The target was a phage tail protein from Pseudomonadota.

Target sequence: MADITYSMTLKVDKDNLSNQIQISQITASMAKAGYKSVVYALTTNSTVISTANLSTVGVAFLRNLATSSASTVQIGIEAGGSFVGFATLRGGEPAITRLTSGTEYVAIGASGARLRVDITEG

Starting minibinder sequence: MTPEEFIEYLERLIEEGAGPEDADALEEEARREFANDPEAADAVINFIETLFRIKLPPDAPFIFERVNPDGEPLFTHRYVFDENGKLRRLN

Computed backbone of the complex, before any changes:
Amino acid sequence: MADITYSMTLKVDKDNLSNQIQISQITASMAKAGYKSVVYALTTNSTVISTANLSTVGVAFLRNLATSSASTVQIGIEAGGSFVGFATLRGGEPAITRLTSGTEYVAIGASGARLRVDITEG
Amino acid sequence: MTPEEFIEYLERLIEEGAGPEDADALEEEARREFANDPEAADAVINFIETLFRIKLPPDAPFIFERVNPDGEPLFTHRYVFDENGKLRRLN
Repeated sequence: MADITYSMTLKVDKDNLSNQIQISQITASMAKAGYKSVVYALTTNSTVISTANLSTVGVAFLRNLATSSASTVQIGIEAGGSFVGFATLRGGEPAITRLTSGTEYVAIGASGARLRVDITEG
Repeated sequence: MTPEEFIEYLERLIEEGAGPEDADALEEEARREFANDPEAADAVINFIETLFRIKLPPDAPFIFERVNPDGEPLFTHRYVFDENGKLRRLN
């Protein structure tokens, strides 16, 4: 029995473009049981995505909780005091990814933007 | 009522037997209680959606946290389930 299981589907249908990617039963392990869930109130200044109280960093589920797709959240790192973004979540959009242990992740968003981040033990 | 007080109320309901079937009604209650504070409403609803479904062994805590825009925790709650499946807050 897998410790973590999730599935992903991307279906694209626009004019004559049609495609579907479906990956079922993506599995991951946890060295021990543990789970953290945080809702962040974001600003245009960086907010650290906390991994405190986890022994190791596992799979993360992120979701921009805004109802408007125009209210974006950016996920990134700070390198040399500057934000470097690698992902954008529009309102309602989620992401699932394993985070790298030892890396300090940050998020920014428009004032009032809200980001949910759930992280398992690694 | 503060979001922290509402969460304590939810903890008592869970101890009294509330489960996943109660989540929709409690989320509606939270939306009404925090109608003028959508950040608080989102945090409380996240608590409901997660804690009413999560199960953990007794030695594995669930950490629930709300963080202000400056990055400081407004609160951090550590939960476990005992051998009988009852919710306990460690702090």

Every structure and every shift in binding described here came from computation, not from measurement.

The first variant, D42L/F64M, used the starting design as its template. Binder D42, in helix 3, lay against target L65 and R114 and formed a salt bridge with the arginine, while F64, in strand 1, rested on target S37. D42L/F64M was expected to weaken binding. The variant could not be placed reliably on the target. Leucine cannot pair with a positive charge, so losing the salt bridge was a plausible cause, although the two substitutions were not tested apart.

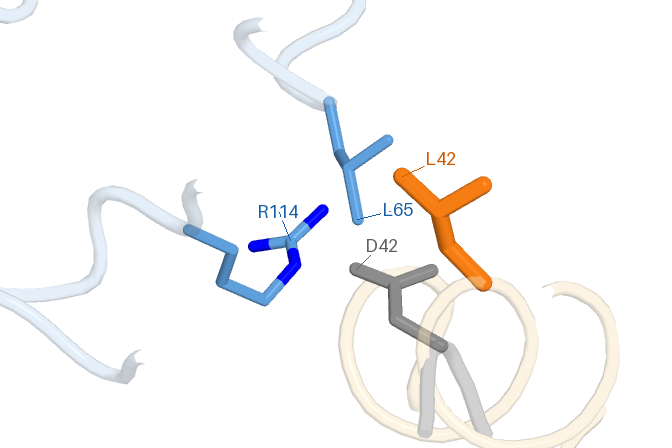
D42L laid onto the template's pose near target L65 and R114, with the old side chain gray, the new one orange and target residues blue. Only one of the repeated predictions is pictured each time, with dashes for its possible hydrogen bonds; the discussion ignores those that don't recur across predictions.

In E49K/A60I/R78Y, binder E49 in helix 3 had formed a salt bridge with target R116, loop residue A60 had touched target A33, and R78 in strand 2 had grazed target N53. In summary, the prediction was a setback. No dependable binding arrangement emerged. A lysine facing target R116 would replace attraction with repulsion, which may have contributed.

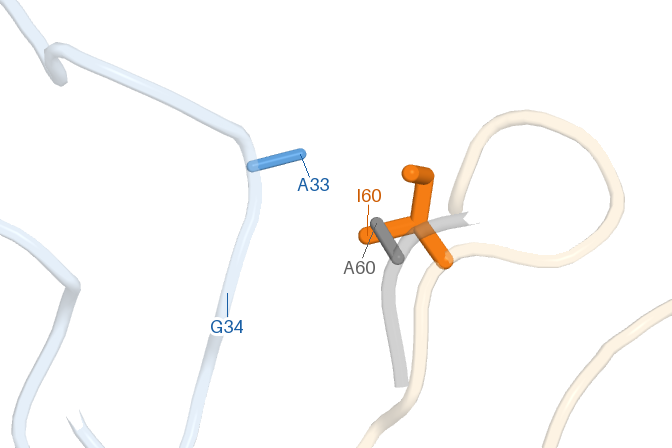
A60I with target A33 and G34.

E65D/R66S changed neighbours in the binder's strand 1. E65 had made a salt bridge with target K36, contacted target V38 and paired its backbone with target S37; R66 had only brushed target V39. What the pair did, basically, was reduce predicted binding. The binder's position became uncertain. Aspartate keeps the charge of glutamate but is one carbon shorter, so it may have reached the lysine less easily.

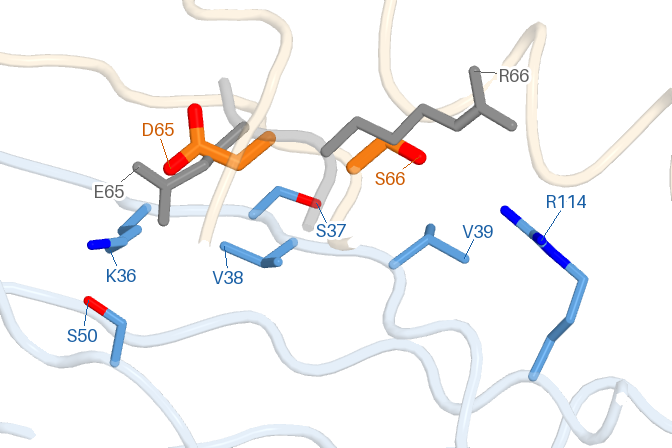
E65D/R66S with target K36, S37, V38 and V39.

E39H replaced a glutamate in the binder's helix 3 that sat against target A41 and R114. This substitution improved computed affinity for the target, and the variant became the template. The histidine kept both contacts and added a hydrogen bond to the backbone of target V39, while binder P38 settled against target R114. A ring that can both pack and hydrogen-bond probably suited this exposed stretch of target strand better than a carboxylate did.

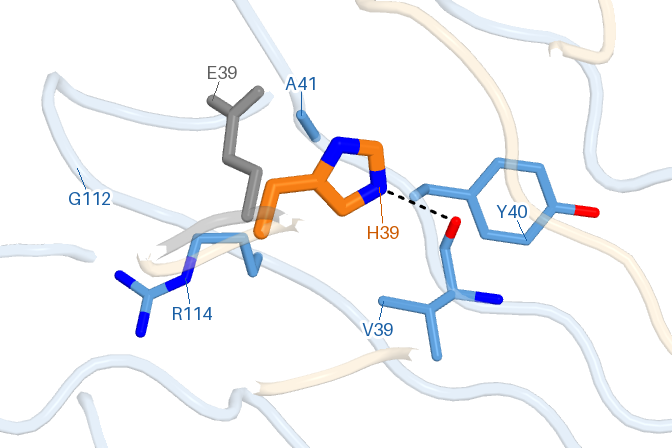
E39H with target V39, Y40, A41 and R114.

Next came P61L/N68G. Binder P61, at the start of strand 1, had been in marginal contact with target G34 and Y35, as had loop residue N68 with target A41. The change helped predicted binding greatly, and both substitutions were carried forward. L61 made a backbone hydrogen bond with target Y35, while G68 still only skimmed target A41. Binder H39 gained contact with target Y40 and a hydrogen bond to the backbone of target A41, though binder E49 lost its salt bridge. Proline has no backbone NH, so replacing it may have extended the strand pairing, and glycine may have relaxed the loop. Neither could be credited alone.

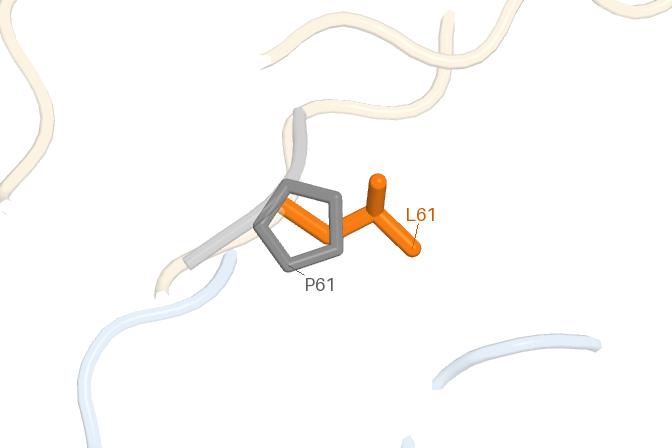
P61L, with no target residue near enough to be drawn.

Y9R/N46S/F64H spanned three parts of the binder. Y9 in helix 1 had no lasting target contact, N46 in helix 3 hydrogen-bonded to target S37 and R116 and touched target V39, and F64 rested on target S37. The triple substitution was expected to improve binding, and it became the template. R9 stayed off the interface, S46 lay against target R116, and H64 scarcely reached target S37. Binder D42 gained packing with target V39 and R114, and the E49 salt bridge returned, while binder H39 and P69 eased away from target R114 and A41, respectively. The smaller serine may have let helix 3 reseat, but its role was not isolated.

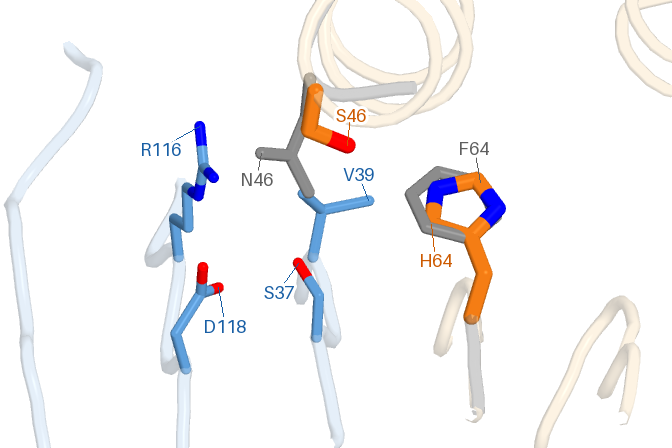
N46S/F64H with target S37, V39, R116 and D118.

A43L/P69M enlarged two peripheral binder residues: A43 in helix 3 had grazed target V39, and loop residue P69 had grazed target A41 and T43. The computed result amounted to a setback. L43 reached target L65, and M69 lay against target A41, T43 and S111. However, binder H39 lost its hydrogen bond to target A41, and binder D42 and R66 came off target V39. The added bulk seemed to buy new contacts at the cost of more useful ones.

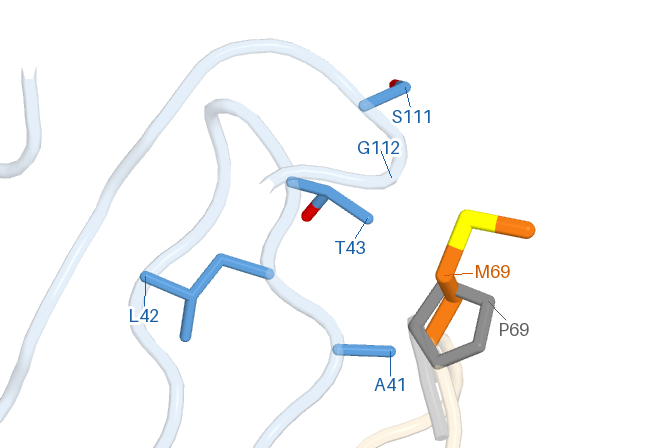
P69M with target A41, T43 and S111.

D42Q/E49F/V67D replaced the binder's salt-bridge partners for target R114 and R116, along with V67 in strand 1, which sat on target V38 and Y40 and paired its backbone with target V39 and A41. Its basic effect was to reduce predicted binding sharply. No convincing complex was found. Removing both charge pairs while putting a carboxylate on a nonpolar patch offered several possible causes.

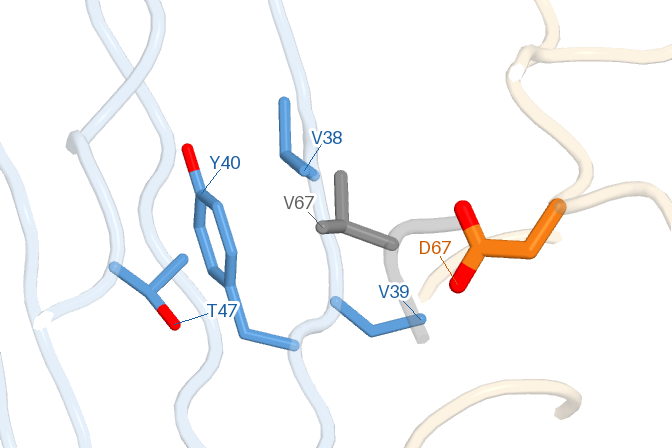
V67D laid onto the template's pose near target V38, V39 and Y40.

In H39L/R66Q, binder H39 had lain along target V39, Y40 and A41, hydrogen-bonding to the backbone there, and R66 had leaned on target V39. The pair left modelled affinity about as it was, and the template was kept. L39 packed against target A41 and R114, and Q66 still met target V39. Binder E49 gained a salt bridge with target R63, while binder V67 lost contact with target V38. The histidine's hydrogen bonds therefore appeared replaceable, perhaps because other contacts compensated.

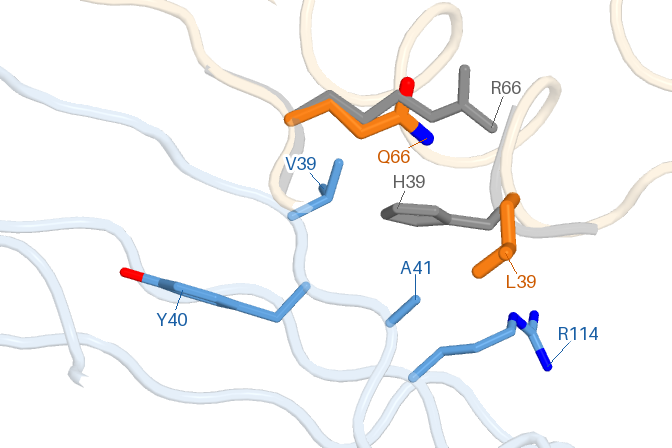
H39L/R66Q with target V39, Y40, A41 and R114.

I63F altered a residue of the binder's strand 1 whose backbone paired with target Y35 and S37 and whose side chain lay against target K36 and N53. The change hurt predicted binding badly. F63 kept all those contacts, but helix 3 was affected: binder D42 lost packing with target V39 and R114, and binder H39 traded target Y40 for R114. Binder A43 and P69 gained contact with target V39 and A41, respectively. The larger ring may have shifted the binder, though its own contacts did not explain so large a loss.

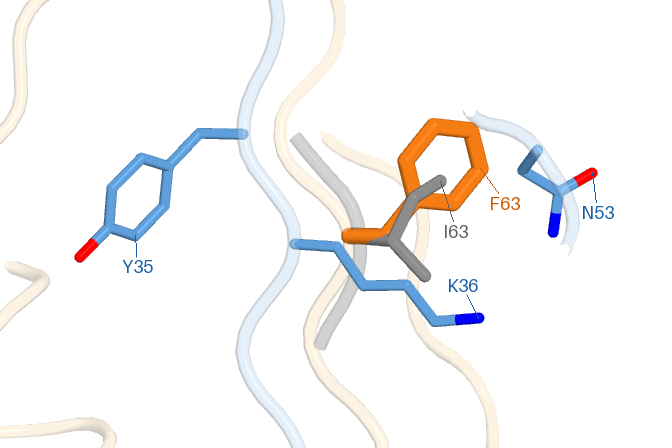
I63F with target Y35, K36 and N53.

H39V/P69H removed the binder histidine that bonded to the backbone of target V39 and A41, and the proline that brushed target A41 and T43. It was expected to weaken binding severely. The variant had no trustworthy placement. Valine is short, branches near the backbone and favors helices less than leucine, which might explain the contrast with H39L/R66Q, but P69H could equally have been responsible.

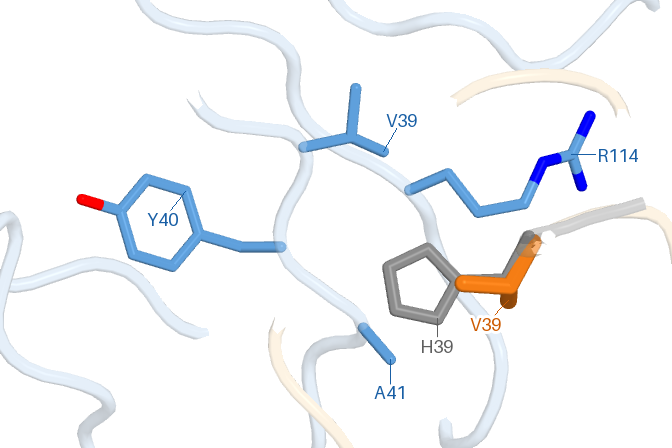
H39V with target V39, Y40, A41 and R114.

In I54M/E65L/G71N, binder loop residues I54 and G71 had rested on target Y35 and skimmed target T47, respectively. E65 had held its salt bridge with target K36, touched target V38 and paired with the backbone of target S37 and V39. Overall, the prediction was a major setback. The bound geometry was unresolved. Loss of the charge pair with the lysine was a reasonable suspect, without excluding the loop substitutions.

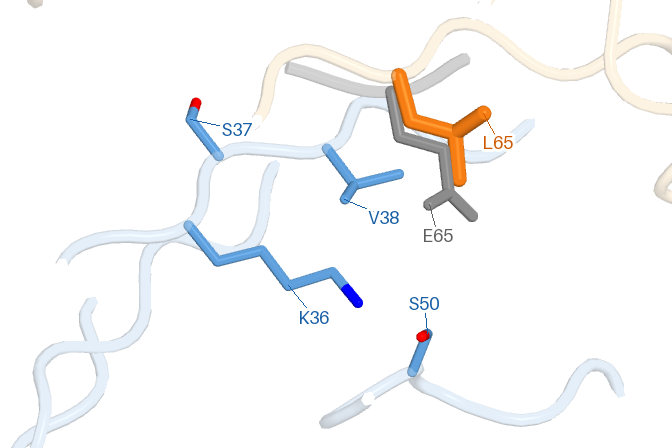
E65L with target K36, S37, V38 and S50.

H39E/E65L/V67F changed three binder residues along one target strand: H39 at target V39 through A41, E65 at target K36, and V67 at target V38 and Y40. What it did, in essence, was cut computed binding steeply. No reliable contacts could be read. The variant reversed the favorable E39H substitution, removed a salt bridge and may have crowded the paired strands with an aromatic ring.

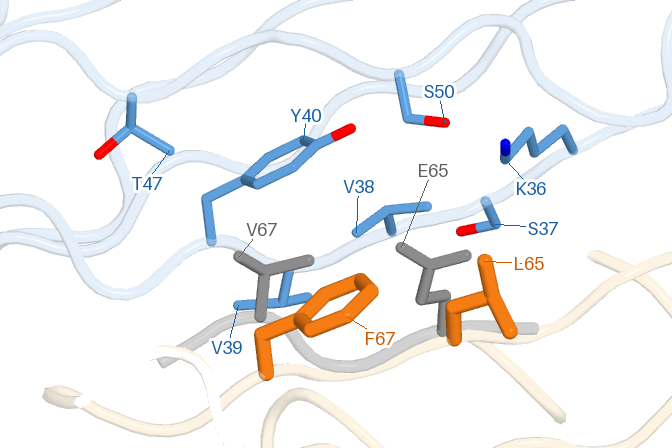
E65L/V67F with target K36, V38 and Y40.

R66K/G68L replaced the binder arginine lying on target V39 and the loop glycine just within reach of target A41. Predicted affinity for the target fell a long way. K66 and L68 made much the same contacts as their predecessors, and binder P69 moved onto target A41. However, binder H39 lost its hydrogen bond to target V39 and its packing with target V39 and Y40. Glycine allows backbone shapes that leucine resists, so an altered loop may have disturbed the histidine, although the lysine could also have mattered.

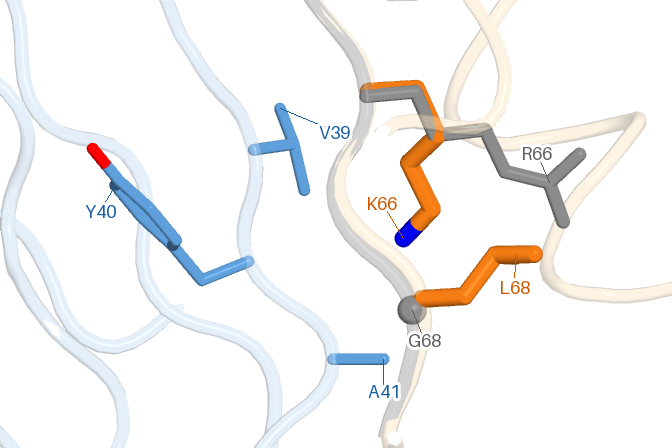
R66K/G68L with target V39, Y40 and A41.

L61I/E65H involved two strand-pairing binder residues: L61 bonded to the backbone of target Y35, and E65 to that of target S37 and V39 while also engaging target K36. The change hurt modelled binding greatly. The binder found no well-defined position. Histidine is mostly neutral and probably could not replace glutamate opposite a lysine; the isoleucine's share was unknown.

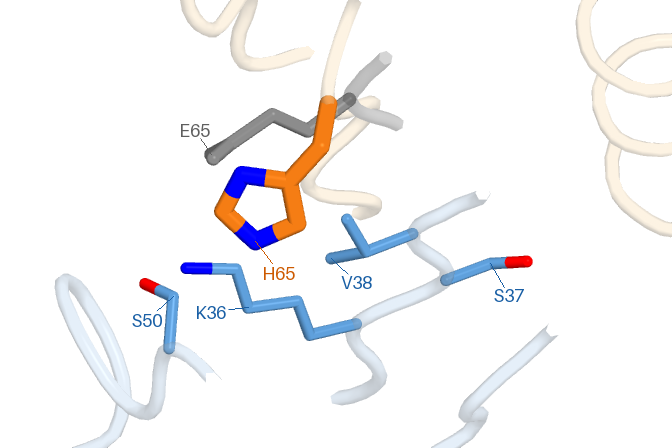
E65H laid onto the template's pose near target K36, S37 and V38.

H39W/D42V altered one face of the binder's helix 3, where H39 met target V39 through A41 and D42 met target V39, L65 and R114. It was expected to weaken binding substantially. W39 now lay on target T67, V42 only grazed target R63, and binder E4 took over the salt bridge with target R114. Binder P38 left that arginine, E49 lost its bridge to target R116, and S46 exchanged packing on R116 for a backbone hydrogen bond. The bulky ring and missing charge apparently pushed the binder into a different arrangement.

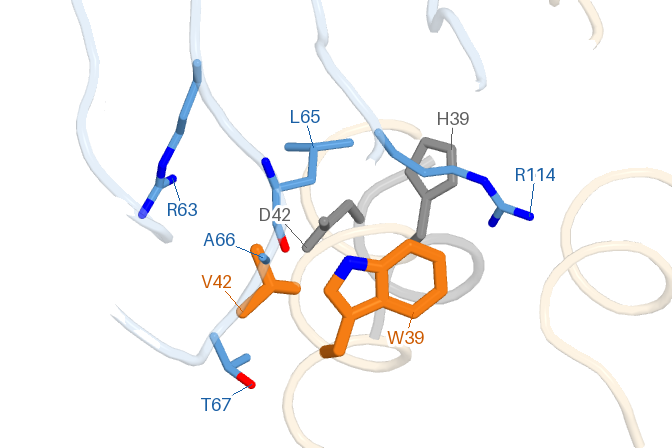
H39W/D42V, with the old binder laid onto the new pose, near target R63, L65, T67 and R114.

E49H/I54V/E65Y replaced the binder glutamates paired with target R116 and K36 and shortened the loop residue resting on target Y35. The prediction, in short, was a large setback. No credible docking resulted. An earlier template had improved despite losing the E49 bridge, which made position 65 the stronger suspect, though only indirectly.

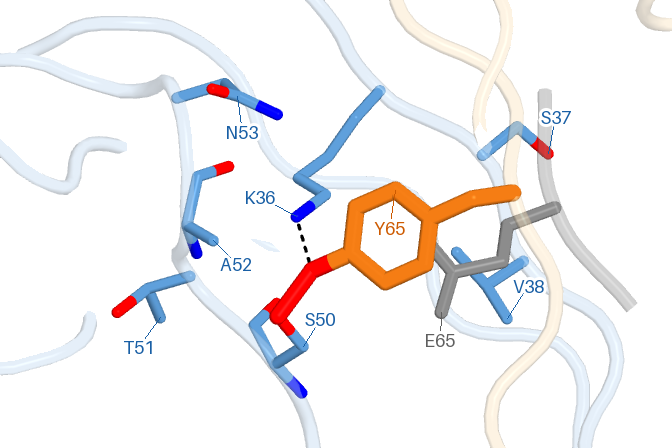
E65Y with target K36, V38, S50 and N53.

I63Q put a polar side chain where the binder's isoleucine lay against target K36 and N53. Basically, it reduced predicted binding. Q63 kept the packing and backbone pairing and added hydrogen bonds to target N53 and the backbone of target A52. Binder H39 gained contact with target R114, but binder D42 and R66 lost target V39. Polar groups give up water to form such bonds, so the additions may have been worth less than the packing lost.

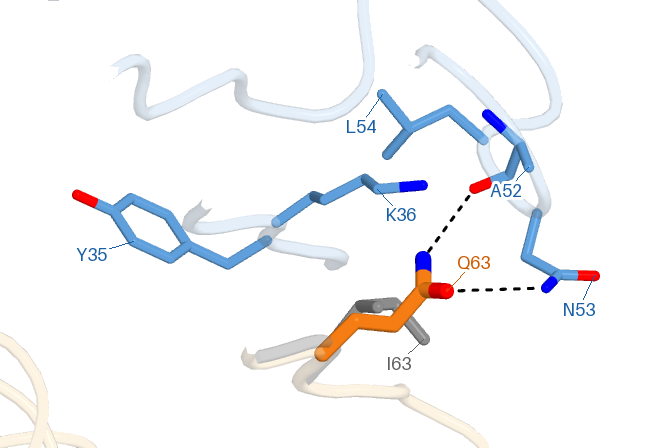
I63Q with target K36, A52 and N53.

In A43S/A60Q/V67P, binder A43 had brushed target V39, A60 had touched target A33, and V67 had covered target V38 and Y40 while pairing with the backbone of target V39 and A41. Computed affinity for the target dropped markedly. The complex could not be modelled with confidence. Proline cannot donate a backbone hydrogen bond, so it probably interrupted the strand pairing, though the other substitutions may have added to the loss.

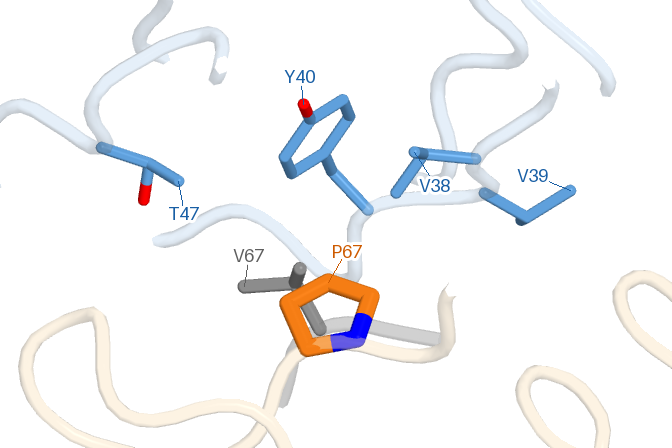
V67P with target V38, V39 and Y40.

The best design overall carried Y9R/E39H/N46S/P61L/F64H/N68G. It was predicted to bind far better than the starting design, with a confidently modelled interface.

Final sequence: MTPEEFIERLERLIEEGAGPEDADALEEEARREFANDPHAADAVISFIETLFRIKLPPDALFIHERVGPDGEPLFTHRYVFDENGKLRRLN

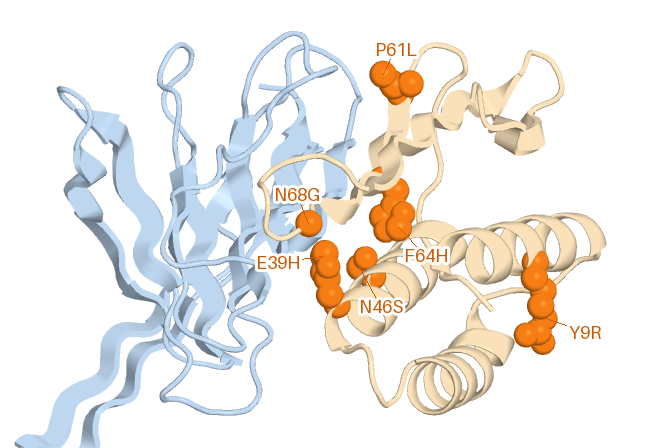
The whole final complex, with the target pale blue, the binder pale orange and side chains that differ from the start as orange spheres.

For this target, the predictions favored a binder strand whose backbone, at positions 61, 63, 65 and 67, paired with target Y35 through A41. Isoleucine was preferred at 63 over both phenylalanine and glutamine. Variants with several substitutions also pointed, less directly, to a non-proline residue such as leucine at 61, glutamate at 65 opposite target K36, valine at 67 over target V38 and Y40, and glycine at 68.

On the binder's helix 3, they favored histidine at 39, with leucine tolerated alongside R66Q. The best design had a small serine at 46 and acidic residues at 42 and 49 facing target R114 and R116. Binder T50 also hydrogen-bonded to target R116, and nonpolar loop residues I54, P57 and A60 covered target Y35 and A33. The predictions argued against proline in the pairing strand, removal of the acidic partners, and extra bulk or new hydrogen bonds gained at the expense of the existing packing around target V39.